# Fitting a nanobody to a molybdenum metabolism regulator

How does a binder grip a surface that mixes acids, neutral polar groups and aromatic rings? Polar groups need partners to replace the water they lose, while rings need close packing. A largely helical site on the molybdenum metabolism regulator from Bacillaceae poses both problems. Every structure and outcome here reflects a computer prediction of the interface, and none comes from an experiment.

The target, possibly one domain of the protein: MNKQQFWQLIEQSNKQEEPIEWLTETLAQKEVAEIVDLEYYFQTFQQESYQSRLWAAAYLLMDGCSDDTFDYFCGWLIIQGEETFHKVLESPEYLAAYITEENLGEEGYPQNEELLTAGFDACTLKKTGDIK

The starting nanobody: QVQLVETGGGLVQPGGSLKLSCAASGSITDFKALGWYRQAPGKQRELVATMDRGDLTFSEDSVKGRFTISRDNAKNTVYLQMNSLKPEDTAVYYCNALSMDDGLKDYWGQGTQVTVSS

Modelled complex:
């Protein structure tokens, strides 16, 4: 899996009723090497988002931000897709126009914890037929 | 408060190498991210490379394969190994540390000049 295929898979997941569930199940059908590559690209883009300006935006949007909830914010940002991810990294103020009630995640915040474990859950599903 | 001091900049010919160092006044092991940024004349500061607590690294596409971020926790020092330098790499390079322990807190060095020219 290369960088472009990573974003294509993220974009396909956004067309689903349950994006992360679909992503996990789809990954479970791929070779382990492709699952590892997806995890590598996810962590790489999450690392790219470790900037003080993004922390400030997350802090304002979530009424505070812990180390863990910042990672969930980064997960939420990545799942929005390639275009949104790069626009927000260039100008975090873009979030003010982008956010709607429909695109918020956990508890009405821009958080997605499930994406952080999608690769691990896919490997579990591949071996056992059960995600946990 | 943590203070960051960059060294290792200078004048180098195209294709040459430099290694930048960023000495911290305290421990660097618990920062959320450590990074290098650069600013060319008339441009905005841009991210070059970052490293998290687990030593996962990111490098911007224009420097990928040429620049490598690393650290030595015992020396409280962050490094940027720059290889195959190009004139477009000419900039002031800044060390950055992102802390979550005090809420939002960025620490920045004073910068070190890198000039790539024949």
């Amino acid at each position: 899996m290369n960088k472009q295929q990573f974003w294509q898979l993220i974009e396909q997941s956004n067309k689903q009723e349950e994006p992360i569930e679909w992503l996990t199940e789809t990954l479970a059908q791929k070779e382990v090497a492709e699952i590892v590559d997806l995890e590598y690209y996810f962590q790489t883009f999450q690392q790219e988002s470790y900037q003080s300006r993004l922390w400030a935006a997350a802090y304002l949007l979530m009424d505070g931000c812990s180390d863990d909830t910042f990672d969930y914010f980064c997960g939420w940002l990545i799942i929005q897709g390639e275009e949104t991810f790069h626009k927000v990294l260039e100008s975090p103020e873009y979030l003010a126009a982008y956010i709607t009630e429909e695109n918020l995640g956990e508890e009405g915040y821009p958080q997605n914890e499930e994406l952080l474990t999608a690769g691990f859950d896919a490997c579990t599903l591949k071996k056992t037929g059960d995600i946990k | 408060q943590v203070q960051l001091v960059e060294t290792g900049g200078g004048l180098v010919q195209p294709g040459g190498s430099l290694k930048l160092s960023c000495a911290a006044s305290g421990s660097i092991t618990d920062f959320k991210a450590l990074g290098w940024y650069r600013q060319a004349p008339g441009k905005q500061r841009e991210l070059v490379a970052t490293m998290d607590r687990g030593d996962l690294t990111f490098s911007e596409d224009s420097v990928k394969g040429r620049f490598t971020i690393s650290r030595d926790n015992a020396k409280n020092t962050v490094y940027l190994q720059m290889n195959s330098l190009k004139p477009e790499d000419t900039a002031v390079y800044y060390c950055n540390a992102l802390s979550m322990d005090d809420g939002l807190k960025d620490y920045w060095g004073q910068g070190t000049q890198v000039t790539v020219s024949s």

Numbering runs sequentially along each chain, without an antibody scheme. Each round mutates the reference, the best binder so far, and is judged against it.

## The CDR2 side

At the start, binder D52 lies against target Q47 and Y50, L56 against Q43, and L104 against S52, W55 and A56. What does D52N+L56H+L104W do?

Predicted affinity rises, and this becomes the reference. H56 packs against target Y40, Q43 and T44, hydrogen bonding to the latter two. N52 makes a backbone hydrogen bond to target Q47, and W104 covers S52 and W55. The new polar contacts may explain the gain, though no mutation is isolated.

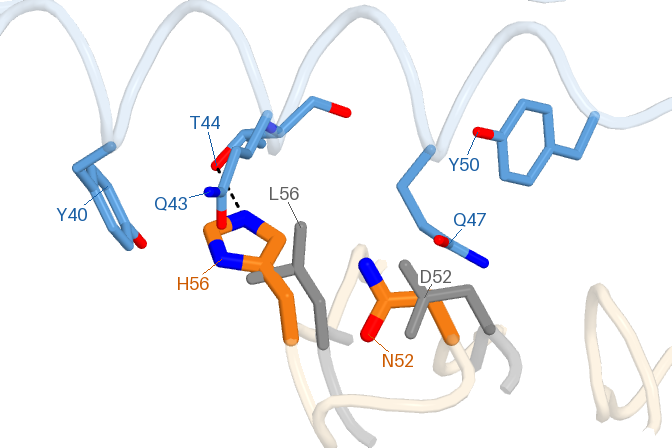
L56H and D52N near target Y40, Q43, T44, Q47 and Y50, with old side chains gray, new ones orange and target residues blue. Dashes in these pictures mark polar contacts in a single prediction; the discussion ignores those that don't recur across predictions.

With that histidine engaging target Y40, Q43 and T44, how does H56S fare?

Predicted affinity falls. Serine only grazes target Q47. It can hydrogen bond, but is probably too short to reach histidine's partners.

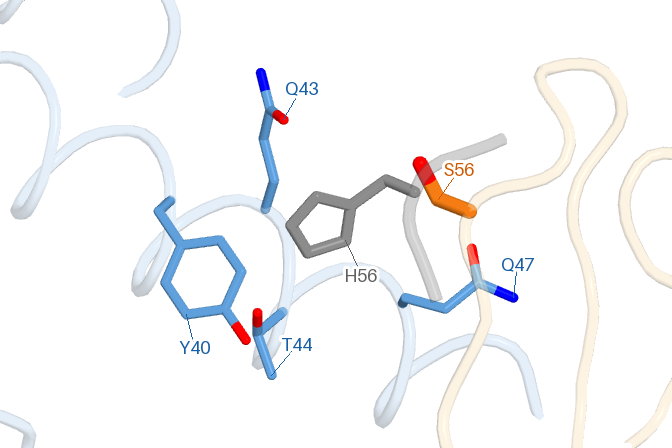
H56S beside target Y40, Q43, T44 and Q47.

## CDR1 and the acidic patch

Binder K32 rests against target Y50 and D67 and forms salt bridges with D67 and D71. What follows from K32Y?

Predicted affinity falls steeply, and the binder cannot be placed reliably. A likely cause is that neutral tyrosine cannot offset the acids' negative charge.

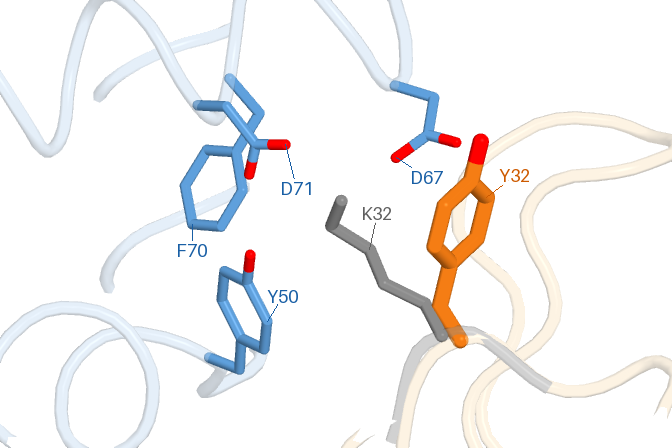
K32Y overlaid on the earlier pose, with target Y50, D67, F70 and D71.

## Across CDR2 and CDR3

Binder H56 meets target Y40, Q43 and T44, D102 has no lasting partner, and W104 covers S52 and W55. Where does H56Y+D102Y+W104F lead?

It leads to a fall in predicted affinity. Y56 touches only target Q43, Y102 brushes Y59, and F104 meets Q51, S52 and W55. Losing histidine's hydrogen bonds is a plausible cost, but any of the mutations could contribute.

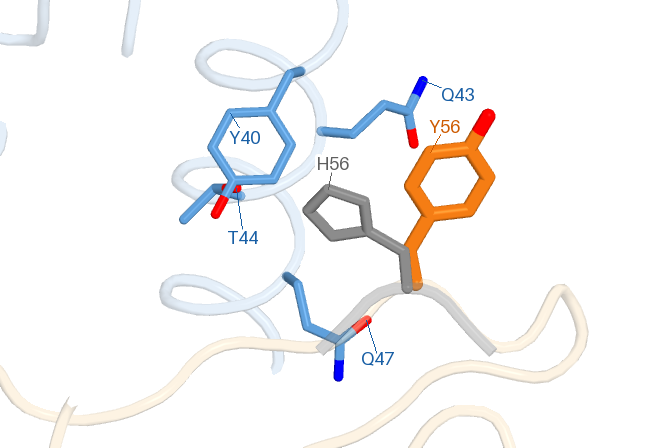
H56Y with target Y40, Q43, T44 and Q47.

Binder G54 makes no persistent contact, while M100 leans on target W55 and D67. What about G54R+M100T?

Here predicted affinity rises, and both mutations join the reference. T100 keeps methionine's neighbors, R54 finds no stable partner, and binder L98 regains a contact with target S52. These small differences do not clearly explain the gain.

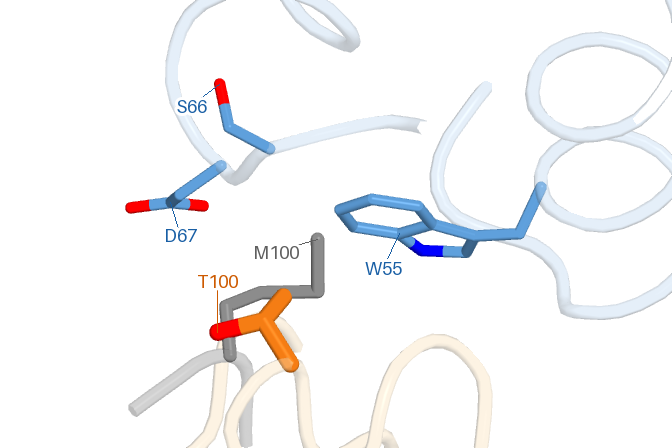
M100T near target W55, S66 and D67.

Binder M51 hydrogen bonds to target Q47 through its backbone. Does M51T matter?

It does: predicted affinity falls. That bond survives, but binder N52 loses its backbone bond to Q47, H56 leaves target Y40, and K32 stops packing against D67. The methionine side chain may help hold the binding loops in shape.

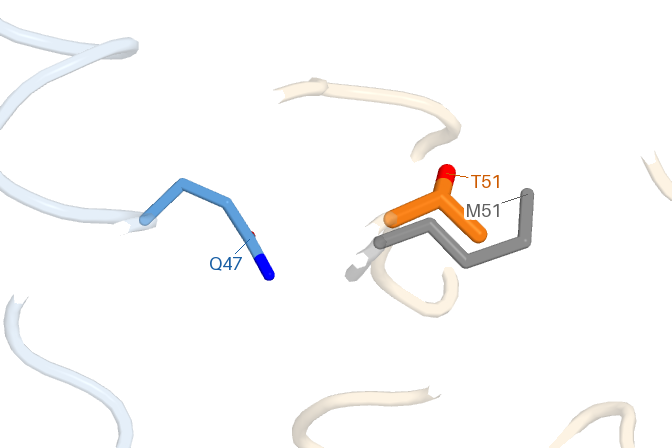
M51T next to target Q47.

## CDR1 and CDR3 together

Binder K32 engages target Y50, D67 and D71, W104 now touches W55, A56 and Y59, and D106 hydrogen bonds to S52. How does K32I+W104I+D106E turn out?

The fall in predicted affinity is large. I104 and E106 keep their predecessors' partners, but I32 touches only target W55. Binder R54 picks up a salt bridge to D71, while CDR2 loses hydrogen bonds to Q47 and contact with Y40. Given K32Y, the missing lysine is the leading suspect.

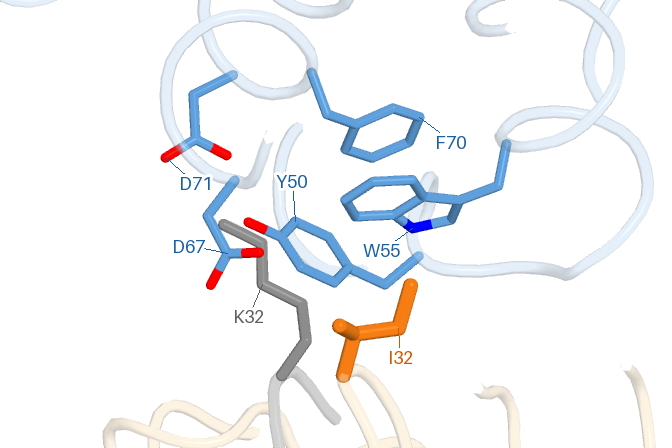
K32I among target Y50, W55, D67, F70 and D71.

## The far end of CDR2

Binder F58 sits against target Q47 and E48. What happens with F58M?

Predicted affinity rises, so the reference takes on M58. Methionine keeps both neighbors and adds target T44, perhaps because a flexible chain follows the helix better than a rigid ring.

Contacts change elsewhere too. Binder N52 gains a hydrogen bond to target Q43, and W104 reaches Y50 and Q51. Meanwhile binder A33 leaves Y50, and T50 and the N52 backbone lose their bonds to Q47.

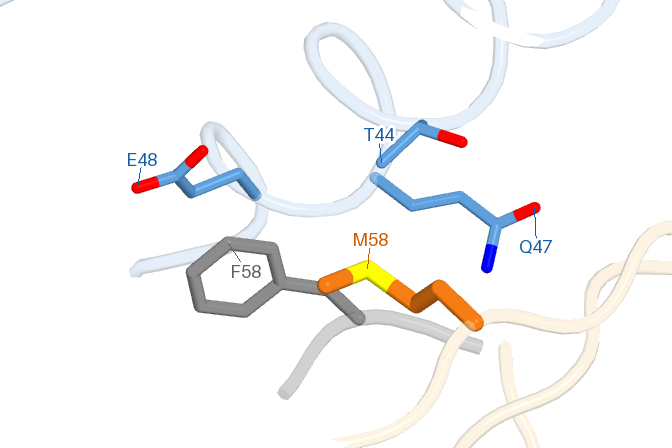
F58M alongside target T44, Q47 and E48.

## CDR3 and the aromatic patch

Binder L98 rests on target Y50, while R54 skims Q43 and Q46 and G103 skims W55. What is the effect of R54V+L98I+G103S?

Predicted affinity falls sharply, leaving no dependable model of the complex. Isoleucine branches closer to the backbone than leucine, and replacing glycine restricts a loop, but the cause remains unresolved.

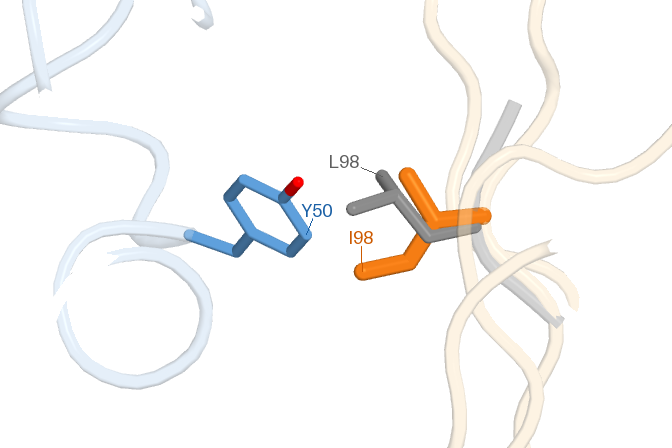
L98I overlaid on the earlier pose, with target Y50.

Binder T100 touches target W55 and D67 and, in this reference, hydrogen bonds to D67. What does the similarly shaped valine of T100V bring?

It brings a large fall in predicted affinity. Valine still touches D67 but loses the hydrogen bond and the W55 contact. A methyl has replaced a hydroxyl, which suggests that this spot beside an acid favors a hydrogen bond donor.

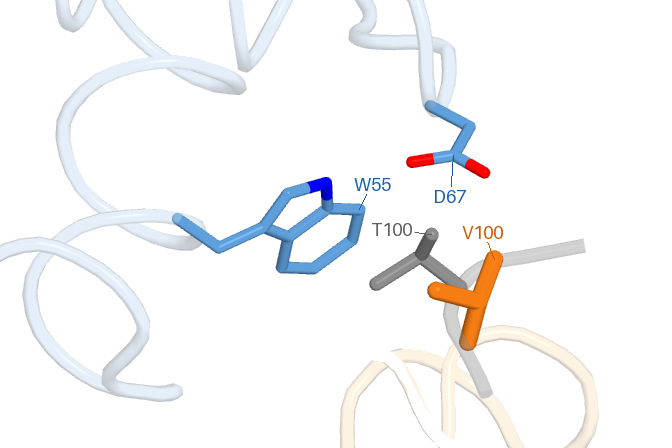
T100V with target W55 and D67.

Binder W104 now spans target Y50, Q51, S52, W55 and F70. How does W104F do alone?

Predicted affinity falls. The binder shifts, with F104 against target S52, W55, A56 and Y59. Despite some new contacts elsewhere, binder K32 loses Y50, its hydrogen bond to the D67 backbone and its salt bridge with D71. Tryptophan's broader ring may anchor a position that suits the lysine.

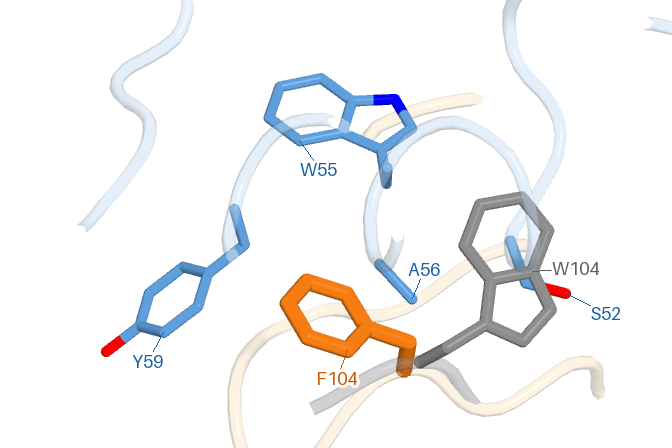
W104F with the old binder overlaid on the new pose, near target S52, W55, A56 and Y59.

And if W104I puts a branched aliphatic side chain on that same patch?

Again predicted affinity falls and the binder moves. I104 contacts target S52, W55 and A56, and binder K32 suffers the same losses, although D61 gains a salt bridge with target K3. Hydrophobicity alone seems unable to replace tryptophan's reach.

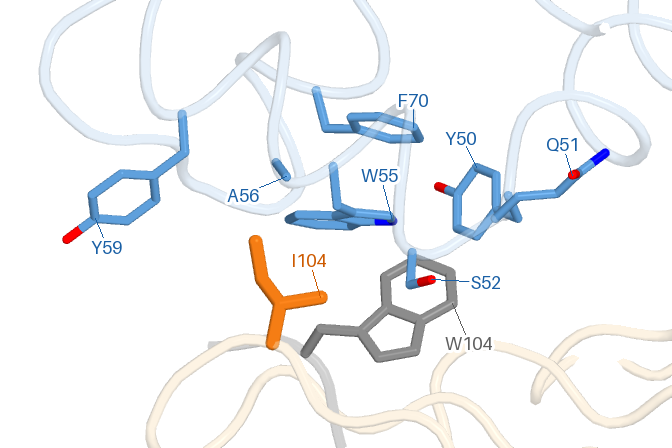
W104I among target Y50, Q51, S52, W55, A56, Y59 and F70.

## Both flanks of the interface

Binder H56 engages target Y40, Q43 and T44, while W104 lies across the patch around Y50 and W55. What comes of H56Y+W104F?

This time predicted affinity falls a long way. Y56 retains only target Q43, and the binder shifts with the same contact changes as under W104F alone. The deeper fall suggests that tyrosine adds its own cost, probably by losing the hydrogen bonds to T44.

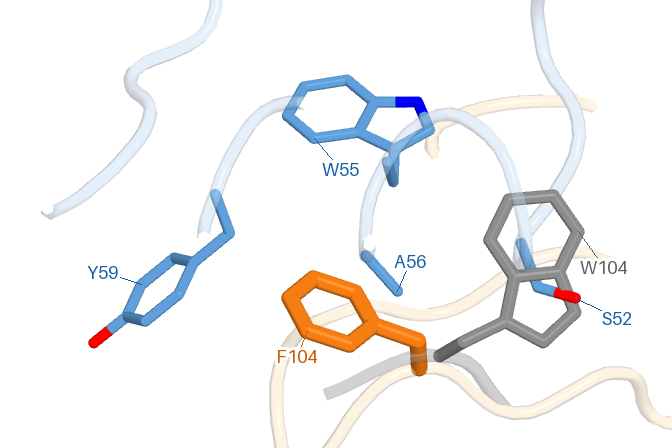
W104F beside target S52, W55, A56 and Y59, with the old binder superimposed on the new pose.

Suppose W104 stays, and the changes involve that histidine and the leucine resting on target Y50. How does H56Y+L98I compare?

Predicted affinity falls heavily, and no trustworthy placement emerges. Both designs carrying L98I end this way, which casts suspicion on it, but it is never tested alone.

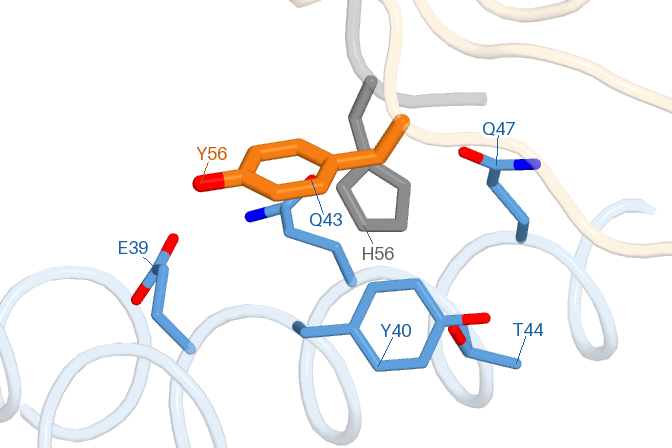
H56Y near target E39, Y40, Q43, T44 and Q47.

## CDR2 and the glutamines

Binder N52 hydrogen bonds to target Q43 and Q47 and packs against Q47. What if N52Q lengthens it by one carbon?

Predicted affinity falls sharply, and the binder's position becomes too uncertain to read contacts from. The amide chemistry is unchanged, so the extra length presumably spoils the hydrogen bond geometry.

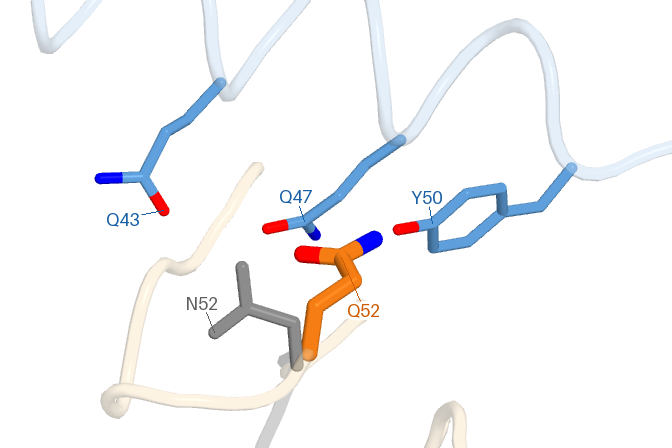
N52Q overlaid on the earlier pose, with target Q43, Q47 and Y50.

## The whole interface

The best design carries D52N+G54R+L56H+F58M+M100T+L104W. Its predicted affinity is far above the start's, and its interface is modelled with moderate confidence.

Its sequence: QVQLVETGGGLVQPGGSLKLSCAASGSITDFKALGWYRQAPGKQRELVATMNRRDHTMSEDSVKGRFTISRDNAKNTVYLQMNSLKPEDTAVYYCNALSTDDGWKDYWGQGTQVTVSS

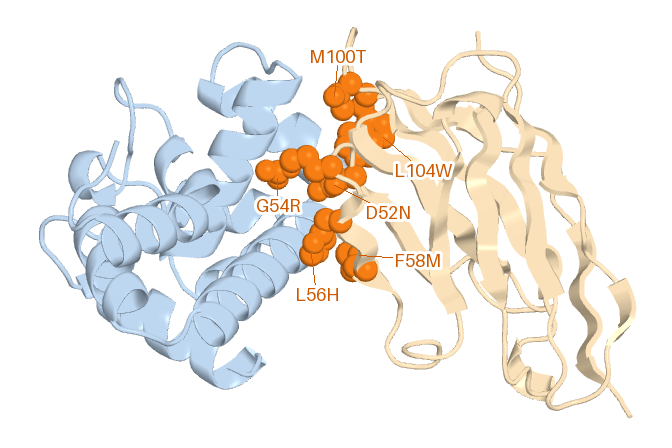
The final complex, with the target pale blue, the binder pale orange and side chains that differ from the start as orange spheres.

The predictions favor lysine at binder position 32, facing target D67 and D71, with R53 and the hydroxyl of T100 also meeting D67. Along the target helix from Y40 to E48, they favor a short amide at binder position 52, a hydrogen bonding histidine at 56 and a flexible methionine at 58. On the aromatic patch they favor tryptophan at 104 and, less certainly, leucine at 98.

They argue against removing the charge at 32, swapping methionine for threonine at 51, lengthening 52, putting serine or tyrosine at 56, dropping the hydroxyl at 100 or shrinking 104. Against this target, even a closely related side chain can carry a large predicted cost.